The binder in this story covered a helical patch on a DUF4180 domain-containing protein from Sphingopyxis. Acidic side chains and a tryptophan lined the patch, and a neighbouring loop added a glycine and a proline. The binder was an antibody Fv, and each variant of it was built on the running best. Nobody measured any binding: the structures and outcomes here all came from computational prediction.

Target sequence: MTPSHSYHLMDTDGPILAREGDTNDFLSAAWENSATWLAVPRERLAADFFHLPTGLLGAVAQKFQNYNVGLAILGDIEGEKAASKAFRDFVYETNQRRALWFVANETAFREKLDAQN

Starting design: VH: EVQLQESGPSLVKPSQTLSLTCSVTGDSVSSRLWSWIRKFPGNKLEYMGYINKNGNTGYHPSLKSRISITRDTSKNQYYLQLNSVTTEDTATYYCASKVGDVWGAGTTVTVSS VL: DIVLTQSPATLSVTPGDSVSLSCRASQSVSHNLHWYQQKSHESPRLLIKYVSYLESGIPSRFSGSGSGTDFTLSINSVETEDFGMYFCQQRVLPKVTFGGGTKLEIK

Here is the predicted structure of the unmutated complex.
């Protein structure tokens, strides 16, 4: 029997992920909901997350991978993509993989998740 | 809306096995993580363990050799089994959704000879 | 294990007083600290998740603050229905622990 993926959508309101140590709050939420993917609205992420040189995104993504939990960031990131070619290229590349996705909304996320199965 | 109700004996003798049932309504027992939590005399709470929607369990280390949490999806129930009880296991036992979001009414279990 | 220490053990107050209850963690729990109320002969009731986010139906006189290791539950103008036990809880992987509780009682 092929295991099916399940996900948990984080509330838009709640603590902001601003530092690497805050990642544990998000992983705990996935654990509480028995989720293999966590969908996080961008409103839950500090601006530094979208600024690659801070290293915050990389540290967060690595921790999710260590716990085998997929991470989906929901929301409009066109401004960030326009401001940084590196970020735009990263988003394009990571969206081709199966671990970290940037998608517009929950509907887009569900469609992408279903297409991977 | 999720509701939980504990059932089982109110008196258990030392060295016996304590068995409790949690009946769940308003949701499927296989749709989320469910917990057992107990409150000792003197108001001390202890998280005992969980069963998640995949049927995997996790237990408090001090109980790991004696505790079992199982479920029956056809009855929409999940269960606590605690082996080799002593008087120190006297407590009010609660089932709860997730790790304490909604609690059952609680059932008081006395361990006494 | 993360130990949560609540103080004081007992608060005796008159309705209308404002109070603060302390919860201190032995190591950082970031924002993963939650508050419960338990009145006599009732089950625990989740009041606040993630330090400061009130659960649905909880009166606005309840508030929470803090981060890391030091946390506070505040009740502005205590009402008679507020007397009972208050517990903090942390949910940081891989374990869940509770504080020892603070009893709020009528003076």
């Amino acid at each position: 029997m092929t295991p099916s993926h399940s996900y948990h959508l984080m509330d838009t309101d709640g603590p902001i992920l601003a530092r690497e140590g805050d990642t544990n709050d998000f992983l705990s939420a996935a654990w509480e909901n028995s989720a293999t993917w966590l969908a996080v609205p961008r409103e839950r992420l500090a601006a530094d997350f979208f600024h690659l040189p801070t290293g915050l995104l990389g540290a967060v993504a690595q921790k999710f991978q260590n716990y085998n939990v997929g991470l989906a960031i929901l929301g409009d990131i066109e401004g960030e993509k326009a401001a940084s070619k590196a970020f735009r290229d990263f988003v394009y590349e990571t969206n081709q993989r199966r671990a970290l996705w940037f998608v517009a909304n929950e509907t887009a996320f569900r469609e992408k998740l279903d297409a991977q199965n | 809306e999720v509701q939980l109700q504990e059932s089982g004996p109110s008196l258990v003798k030392p060295s016996q096995t304590l068995s409790l049932t949690c009946s769940v309504t308003g949701d499927s027992v296989s749709s989320r993580l469910w917990s057992w939590i107990r409150k000792f005399p003197g108001n001390k709470l202890e998280y005992m363990g969980y069963i998640n929607k995949n049927g995997n369990t996790g237990y408090h280390p001090s109980l790991k050799s004696r505790i079992s949490i199982t479920r029956d999806t056809s009855k929409n129930q999940y269960y606590l089994q605690l082996n080799s009880v002593t008087t120190e296991d006297t407590a009010t036992y609660y089932c709860a959704s997730k790790v304490g979001d909604v609690w059952g009414a609680g059932t008081t279990v006395t361990v006494s000879s | 294990d993360i130990v949560l220490t609540q103080s004081p053990a007992t608060l005796s107050v008159t309705p209308g007083d404002s109070v603060s209850l302390s919860c201190r963690a032995s190591q950082s729990v970031s924002h993963n600290l939650h508050w419960y109320q338990q009145k006599s002969h009732e089950s625990p009731r989740l009041l606040i998740k993630y330090v400061s986010y009130l659960e649905s139906g909880i009166p606005s006189r309840f508030s929470g603050s803090g981060s890391g290791t030091d946390f506070t539950l505040s009740i502005n103008s205590v009402e008679t229905e507020d007397f009972g036990m208050y517990f903090c809880q942390q949910r940081v992987l891989p374990k869940v622990t509770f504080g020892g509780g603070t009893k709020l009682e009528i003076k």

Binder residues carry H: for the heavy chain or L: for the light chain, and target residues have no prefix. Numbering runs sequentially along each chain, not by an antibody scheme.

In the starting model, the heavy chain gathered around W31, E32, N33 and S34. The light chain reached from the loop at G14 and P15, past D22 and D25, to S28, W31 and E32.

The first variant, L:K49N/L:Y53F, was predicted to be a far poorer binder than the starting design. Framework residue L:K49 had only grazed E32, while L:Y53 in CDR-L2 had rested on G14 and P15 and hydrogen-bonded to the G14 backbone. The swaps removed a positive charge and a hydroxyl, and the binder could no longer be placed reliably. This pair alone could not show which loss mattered.

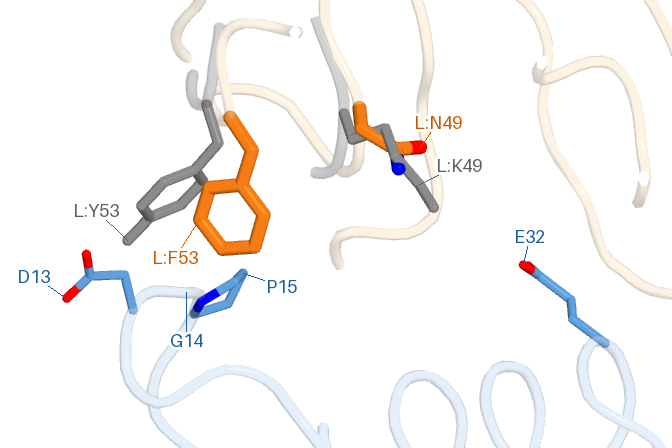
L:K49N/L:Y53F laid onto the earlier pose near D13, G14, P15 and E32, with old side chains in gray, new ones in orange and target residues in blue. Dashes in these pictures mark polar contacts in a single prediction; the discussion ignores those that don't recur across predictions.

Between the H:L33Y/L:V29T variant and the running best, the better predicted binder was the running best, by a wide margin. In CDR-H1, H:L33 had packed against W31 and E32, whereas L:V29 in CDR-L1 had just brushed D25. No trustworthy pose emerged. Tyrosine may have been too bulky for the leucine's space, though the threonine could also have been responsible.

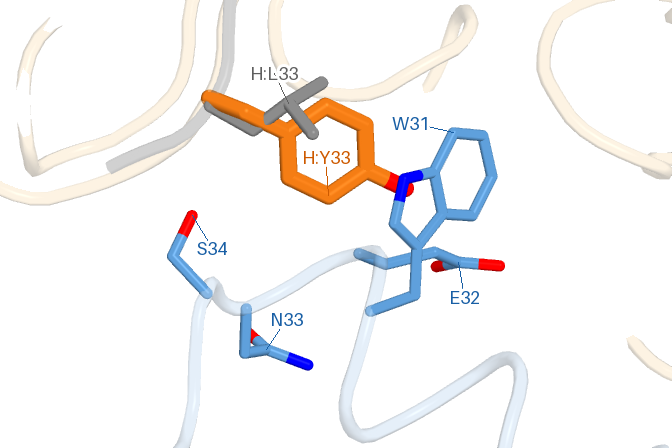
H:L33Y laid onto the earlier pose, beside W31, E32, N33 and S34.

For H:W34R, the computed outcome against the running best was a loss. Neither side chain at this CDR-H1 position kept hold of the target, so contacts did not explain it. A tryptophan here typically faces the antibody's core, where a charged arginine might unsettle the loop.

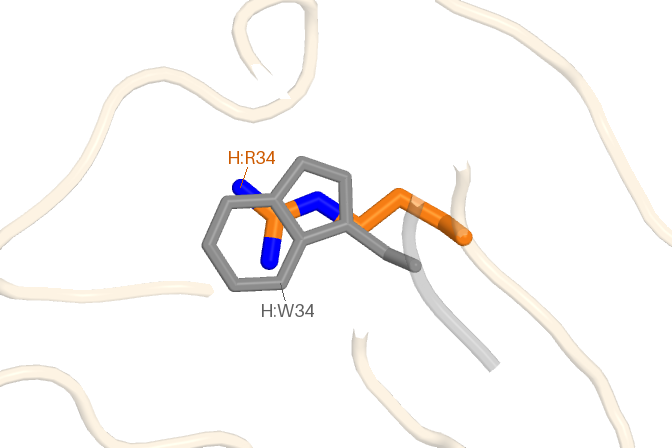
H:W34R, with no target residue close enough to be drawn.

Relative to the running best, L:R91K made the Fv a better predicted binder. Like the arginine, the lysine in CDR-L3 lay against E32, formed a salt bridge with it and made a backbone hydrogen bond to S28. Meanwhile, H:K98 gained packing against E32. Perhaps the slimmer lysine supplied the same charge while leaving more room around the glutamate. The swap was carried forward.

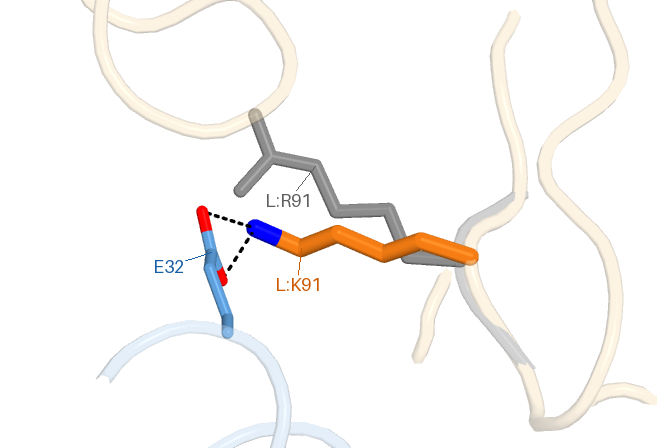
L:R91K beside E32.

Of the L:V92I/L:P94G variant and the running best, the variant was predicted to bind better. In CDR-L3, valine had only skimmed N24 and S28, but the longer isoleucine packed against N24. Glycine lightly touched W31, where proline had made no lasting contact. Between them, L:L93 gained contact with N24 and left W31, while L:K91 lost its backbone bond to S28. Extra reach or a freer backbone may have let the loop resettle. Both swaps joined the running best.

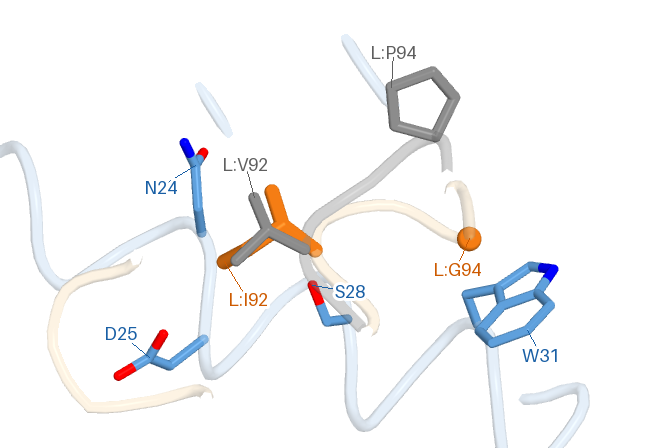
L:V92I/L:P94G with N24, D25, S28 and W31.

The modelled outcome for L:K49N alone, compared with the running best, was a large loss. By now the lysine had no persistent target contact, yet asparagine left the binder without a dependable pose. Direct contacts offered no explanation, although a positive charge may help near such an acidic surface. The result suggested that this swap could have been enough to sink the first variant.

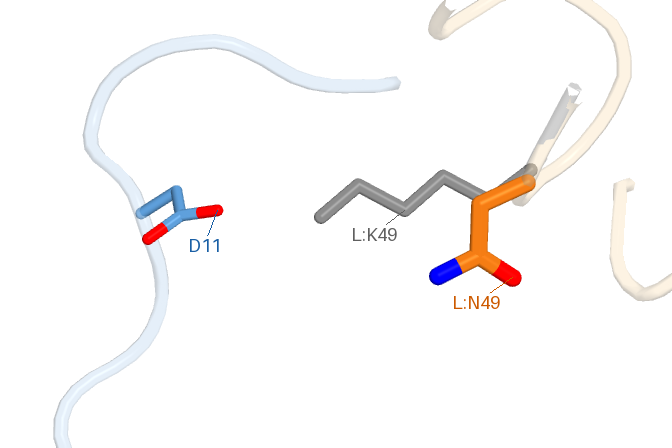
L:K49N laid onto the earlier pose, near D11.

L:N32Y made the Fv a much poorer predicted binder than the running best. The CDR-L1 asparagine had sat lightly against D25 and S28. Tyrosine pressed on D25, and across the interface H:L33 lost its packing against E32. A plausible reading is that the large ring propped the two surfaces apart.

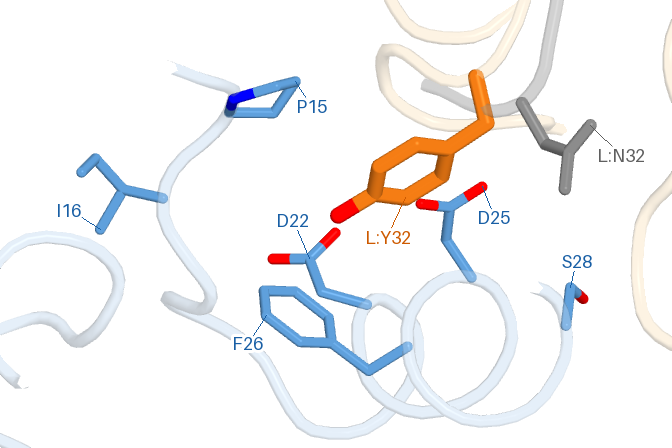
L:N32Y among P15, D22, D25 and S28.

Between the reversion L:I92V and the running best, neither was the better predicted binder. Valine now packed against N24 just as isoleucine did. The extra carbon therefore seemed dispensable, which pointed to L:P94G as the likelier source of the earlier gain. The running best kept L:I92.

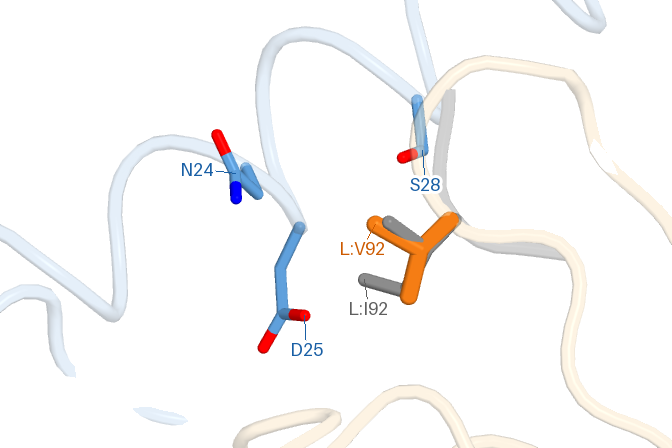
L:I92V near N24, D25 and S28.

For L:H31N, the predicted result against the running best was a wash. Asparagine preserved both the packing against P15 and the backbone hydrogen bond to D25, so this CDR-L1 position apparently did not need the histidine ring. L:H31 stayed.

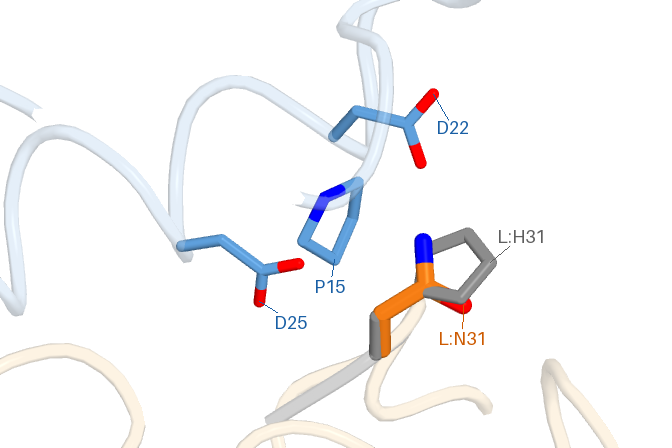
L:H31N with P15, D22 and D25.

Relative to the running best, L:S30N/L:K91Q left the Fv a far poorer binder in the model. L:S30 in CDR-L1 had hydrogen-bonded to D22 and D25, and L:K91 had paired with E32. Neither replacement held a steady contact. The binder shifted, losing the hydrogen bond from H:Y50 to W31, along with the packing of H:V99 against E32 and L:Y53 against D13. Anchors at both ends of the helix had gone together, so the blame could not be divided.

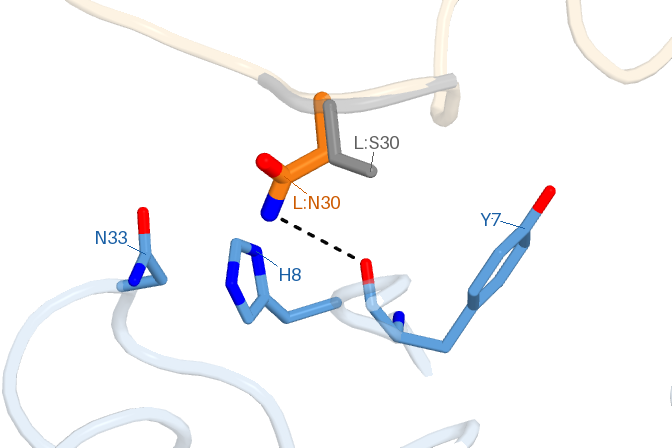
L:S30N, with the old binder laid onto the new pose near Y7, H8 and N33.

Of the L:S30H variant and the running best, the prediction favored the running best. Histidine leaned on G21 but gave up the hydrogen bonds to D22 and D25. A small hydroxyl probably fitted those carboxylates in a way that a larger ring could not.

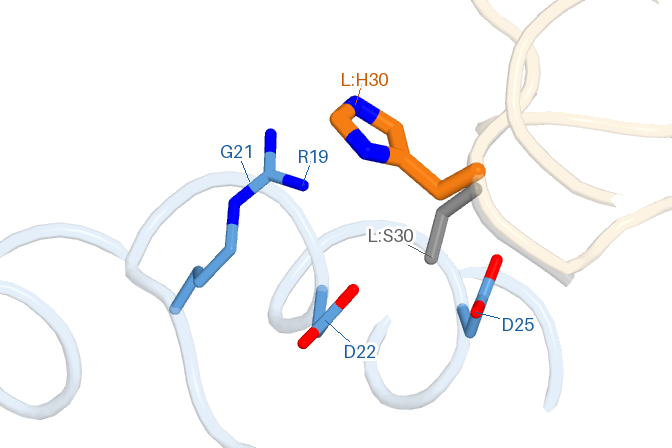
L:S30H near R19, G21, D22 and D25.

The computed outcome for H:L33P/L:K91T, set against the running best, was a heavy loss. Proline gave up leucine's packing against W31 and E32 and merely grazed S34. Threonine lay against W31, with no charge to offer E32. In the shifted pose, H:K98 moved from E32 to W31, and H:N52 hydrogen-bonded to S34 as H:K53 let go of it. The new contacts apparently could not repay the weakened grip on E32, though neither swap was tested alone.

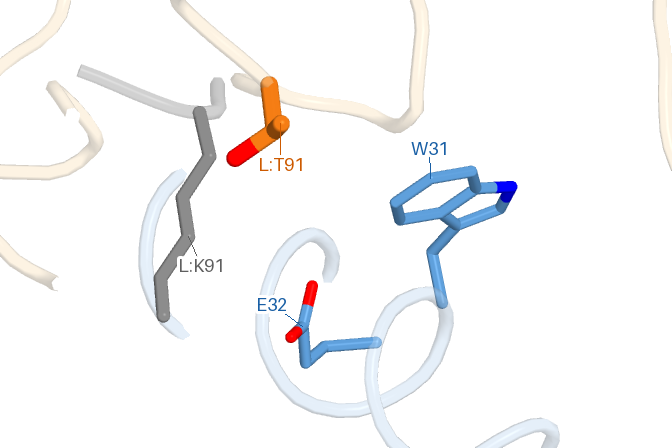
L:K91T beside W31 and E32.

H:D101F/L:Y53A made the Fv a far weaker predicted binder than the running best. H:D101 in CDR-H3 had sat close to the like-charged E32, and L:Y53 had by then spread across D13, G14 and P15. The variant found no convincing pose. Any relief of repulsion may have been outweighed by losing the tyrosine ring, or the phenylalanine may itself have fitted badly.

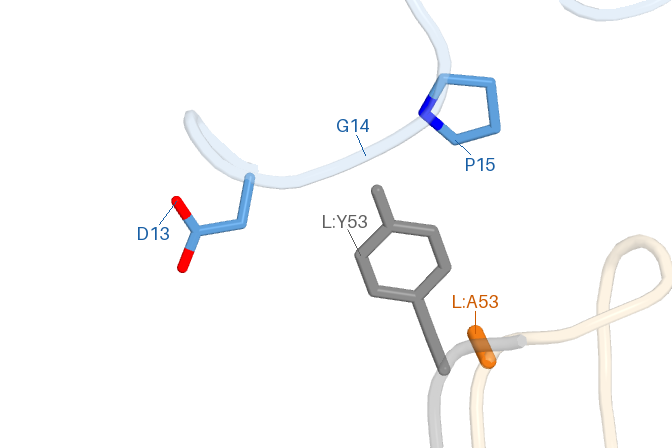
L:Y53A beside D13, G14 and P15.

Between L:S30V and the running best, the better modelled binder was the running best. Valine touched D22, but its side chain could not hydrogen-bond to either aspartate. L:H31 also lost its backbone bond to D25, and L:L93 came off N24. As with histidine, packing seemed a poor substitute for serine's hydroxyl.

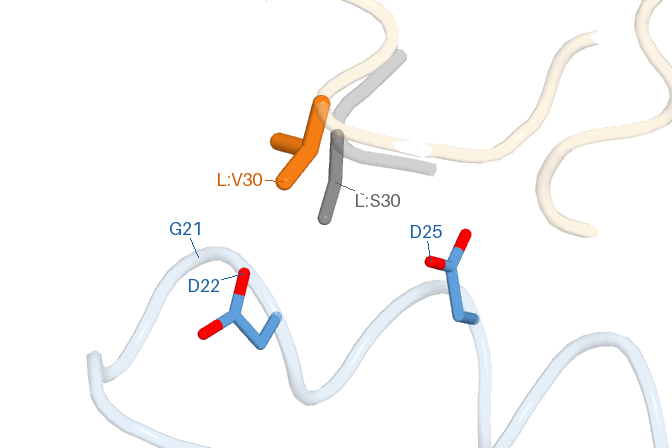
L:S30V with G21, D22 and D25.

For L:N32D/L:Y53Q, the expected outcome relative to the running best was a large loss. Aspartate placed a negative charge next to D25. Glutamine only skimmed the stretch from D13 to P15 that tyrosine had covered, and L:Y50 lost its hold on P15. Charge repulsion and the missing flat ring were both plausible causes.

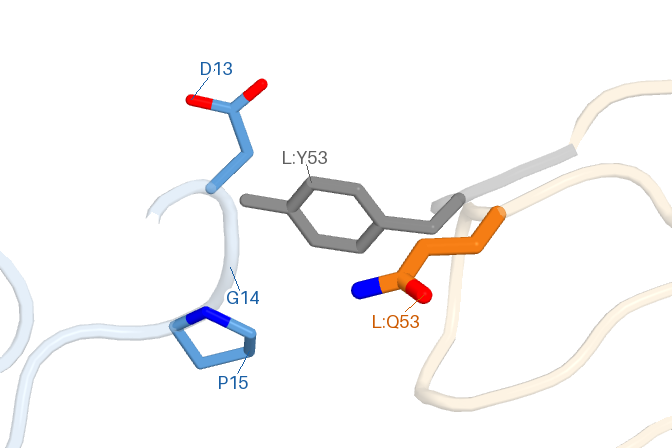
L:Y53Q next to D13, G14 and P15.

Compared with the running best, L:Y50F/L:L93I gave a poorer predicted binder. Phenylalanine in CDR-L2 still rested on P15. Isoleucine kept leucine's contacts with N24 and Y67 and its backbone bond to S28, but no longer reached L27. Elsewhere, L:K91 regained its backbone bond to S28 and L:Y53 slipped off D13. Isoleucine's earlier branch point may have suited the helix less well, but the missing hydroxyl could not be ruled out.

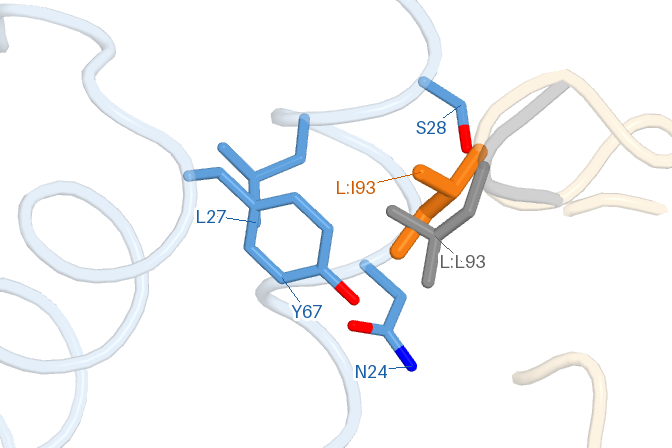
L:L93I among N24, L27, S28 and Y67.

Of the L:S30D/L:G94L variant and the running best, the running best was predicted to bind far better. Serine had bonded to D22 and D25, and glycine had sat just within reach of W31; with both replaced, no reliable pose was found. An aspartate facing two others would be expected to repel them, and leucine may have crowded or stiffened CDR-L3.

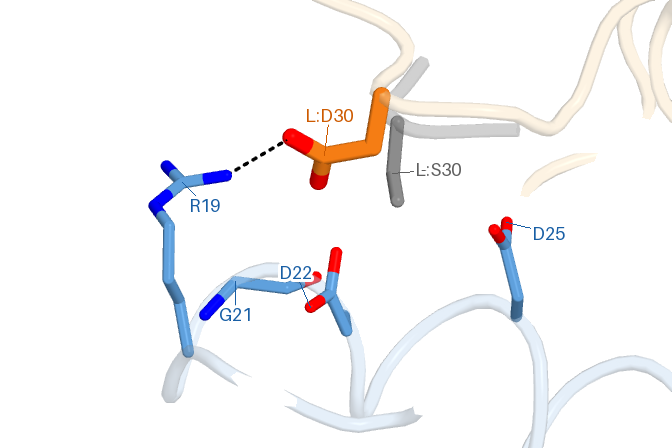
L:S30D near R19, G21, D22 and D25.

The overall best design carried L:R91K/L:V92I/L:P94G, all in CDR-L3. It was predicted to bind far better than the start, and its interface was modelled with confidence.

Final design: VH: EVQLQESGPSLVKPSQTLSLTCSVTGDSVSSRLWSWIRKFPGNKLEYMGYINKNGNTGYHPSLKSRISITRDTSKNQYYLQLNSVTTEDTATYYCASKVGDVWGAGTTVTVSS VL: DIVLTQSPATLSVTPGDSVSLSCRASQSVSHNLHWYQQKSHESPRLLIKYVSYLESGIPSRFSGSGSGTDFTLSINSVETEDFGMYFCQQKILGKVTFGGGTKLEIK

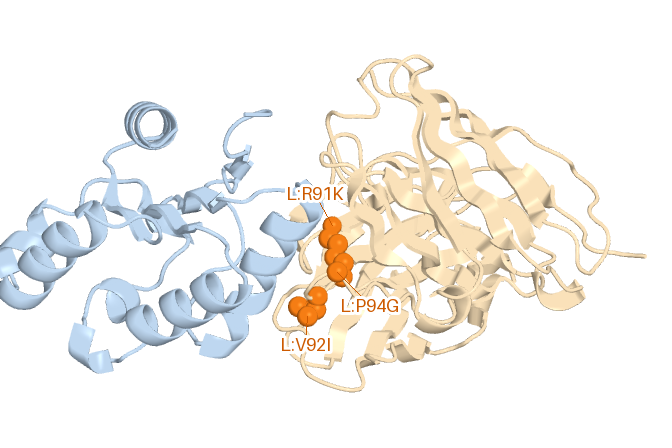
The whole final complex, with the target in pale blue, the binder in pale orange and the side chains that differ from the start as orange spheres.

For this target, the predictions favored a binder that met the acidic helix with positive charges and compact hydrogen-bond donors. That meant serine at L:30 facing D22 and D25, a modest neutral asparagine at L:32, and lysine in preference to arginine at L:91 facing E32. Around these, H:L33, H:Y50 and H:V99 enclosed W31, H:K98 and H:K53 held N33 and S34, and L:L93 reached N24, L27 and Y67. Aromatic rings at L:50 and L:53 covered the P15 loop, and glycine appeared to suit L:94. There was some latitude at L:31, for histidine or asparagine, and at L:92, for valine or isoleucine.

The predictions argued against a ring or a hydrophobic side chain at L:30 and against bulk at L:32. On the weaker evidence of paired swaps, they also discouraged acids near D22 and D25, removing the charge at L:91 or the ring at L:53, and replacing the leucines at H:33 and L:93. They favored keeping L:K49 and H:W34 as well, even though neither held a steady contact with the target.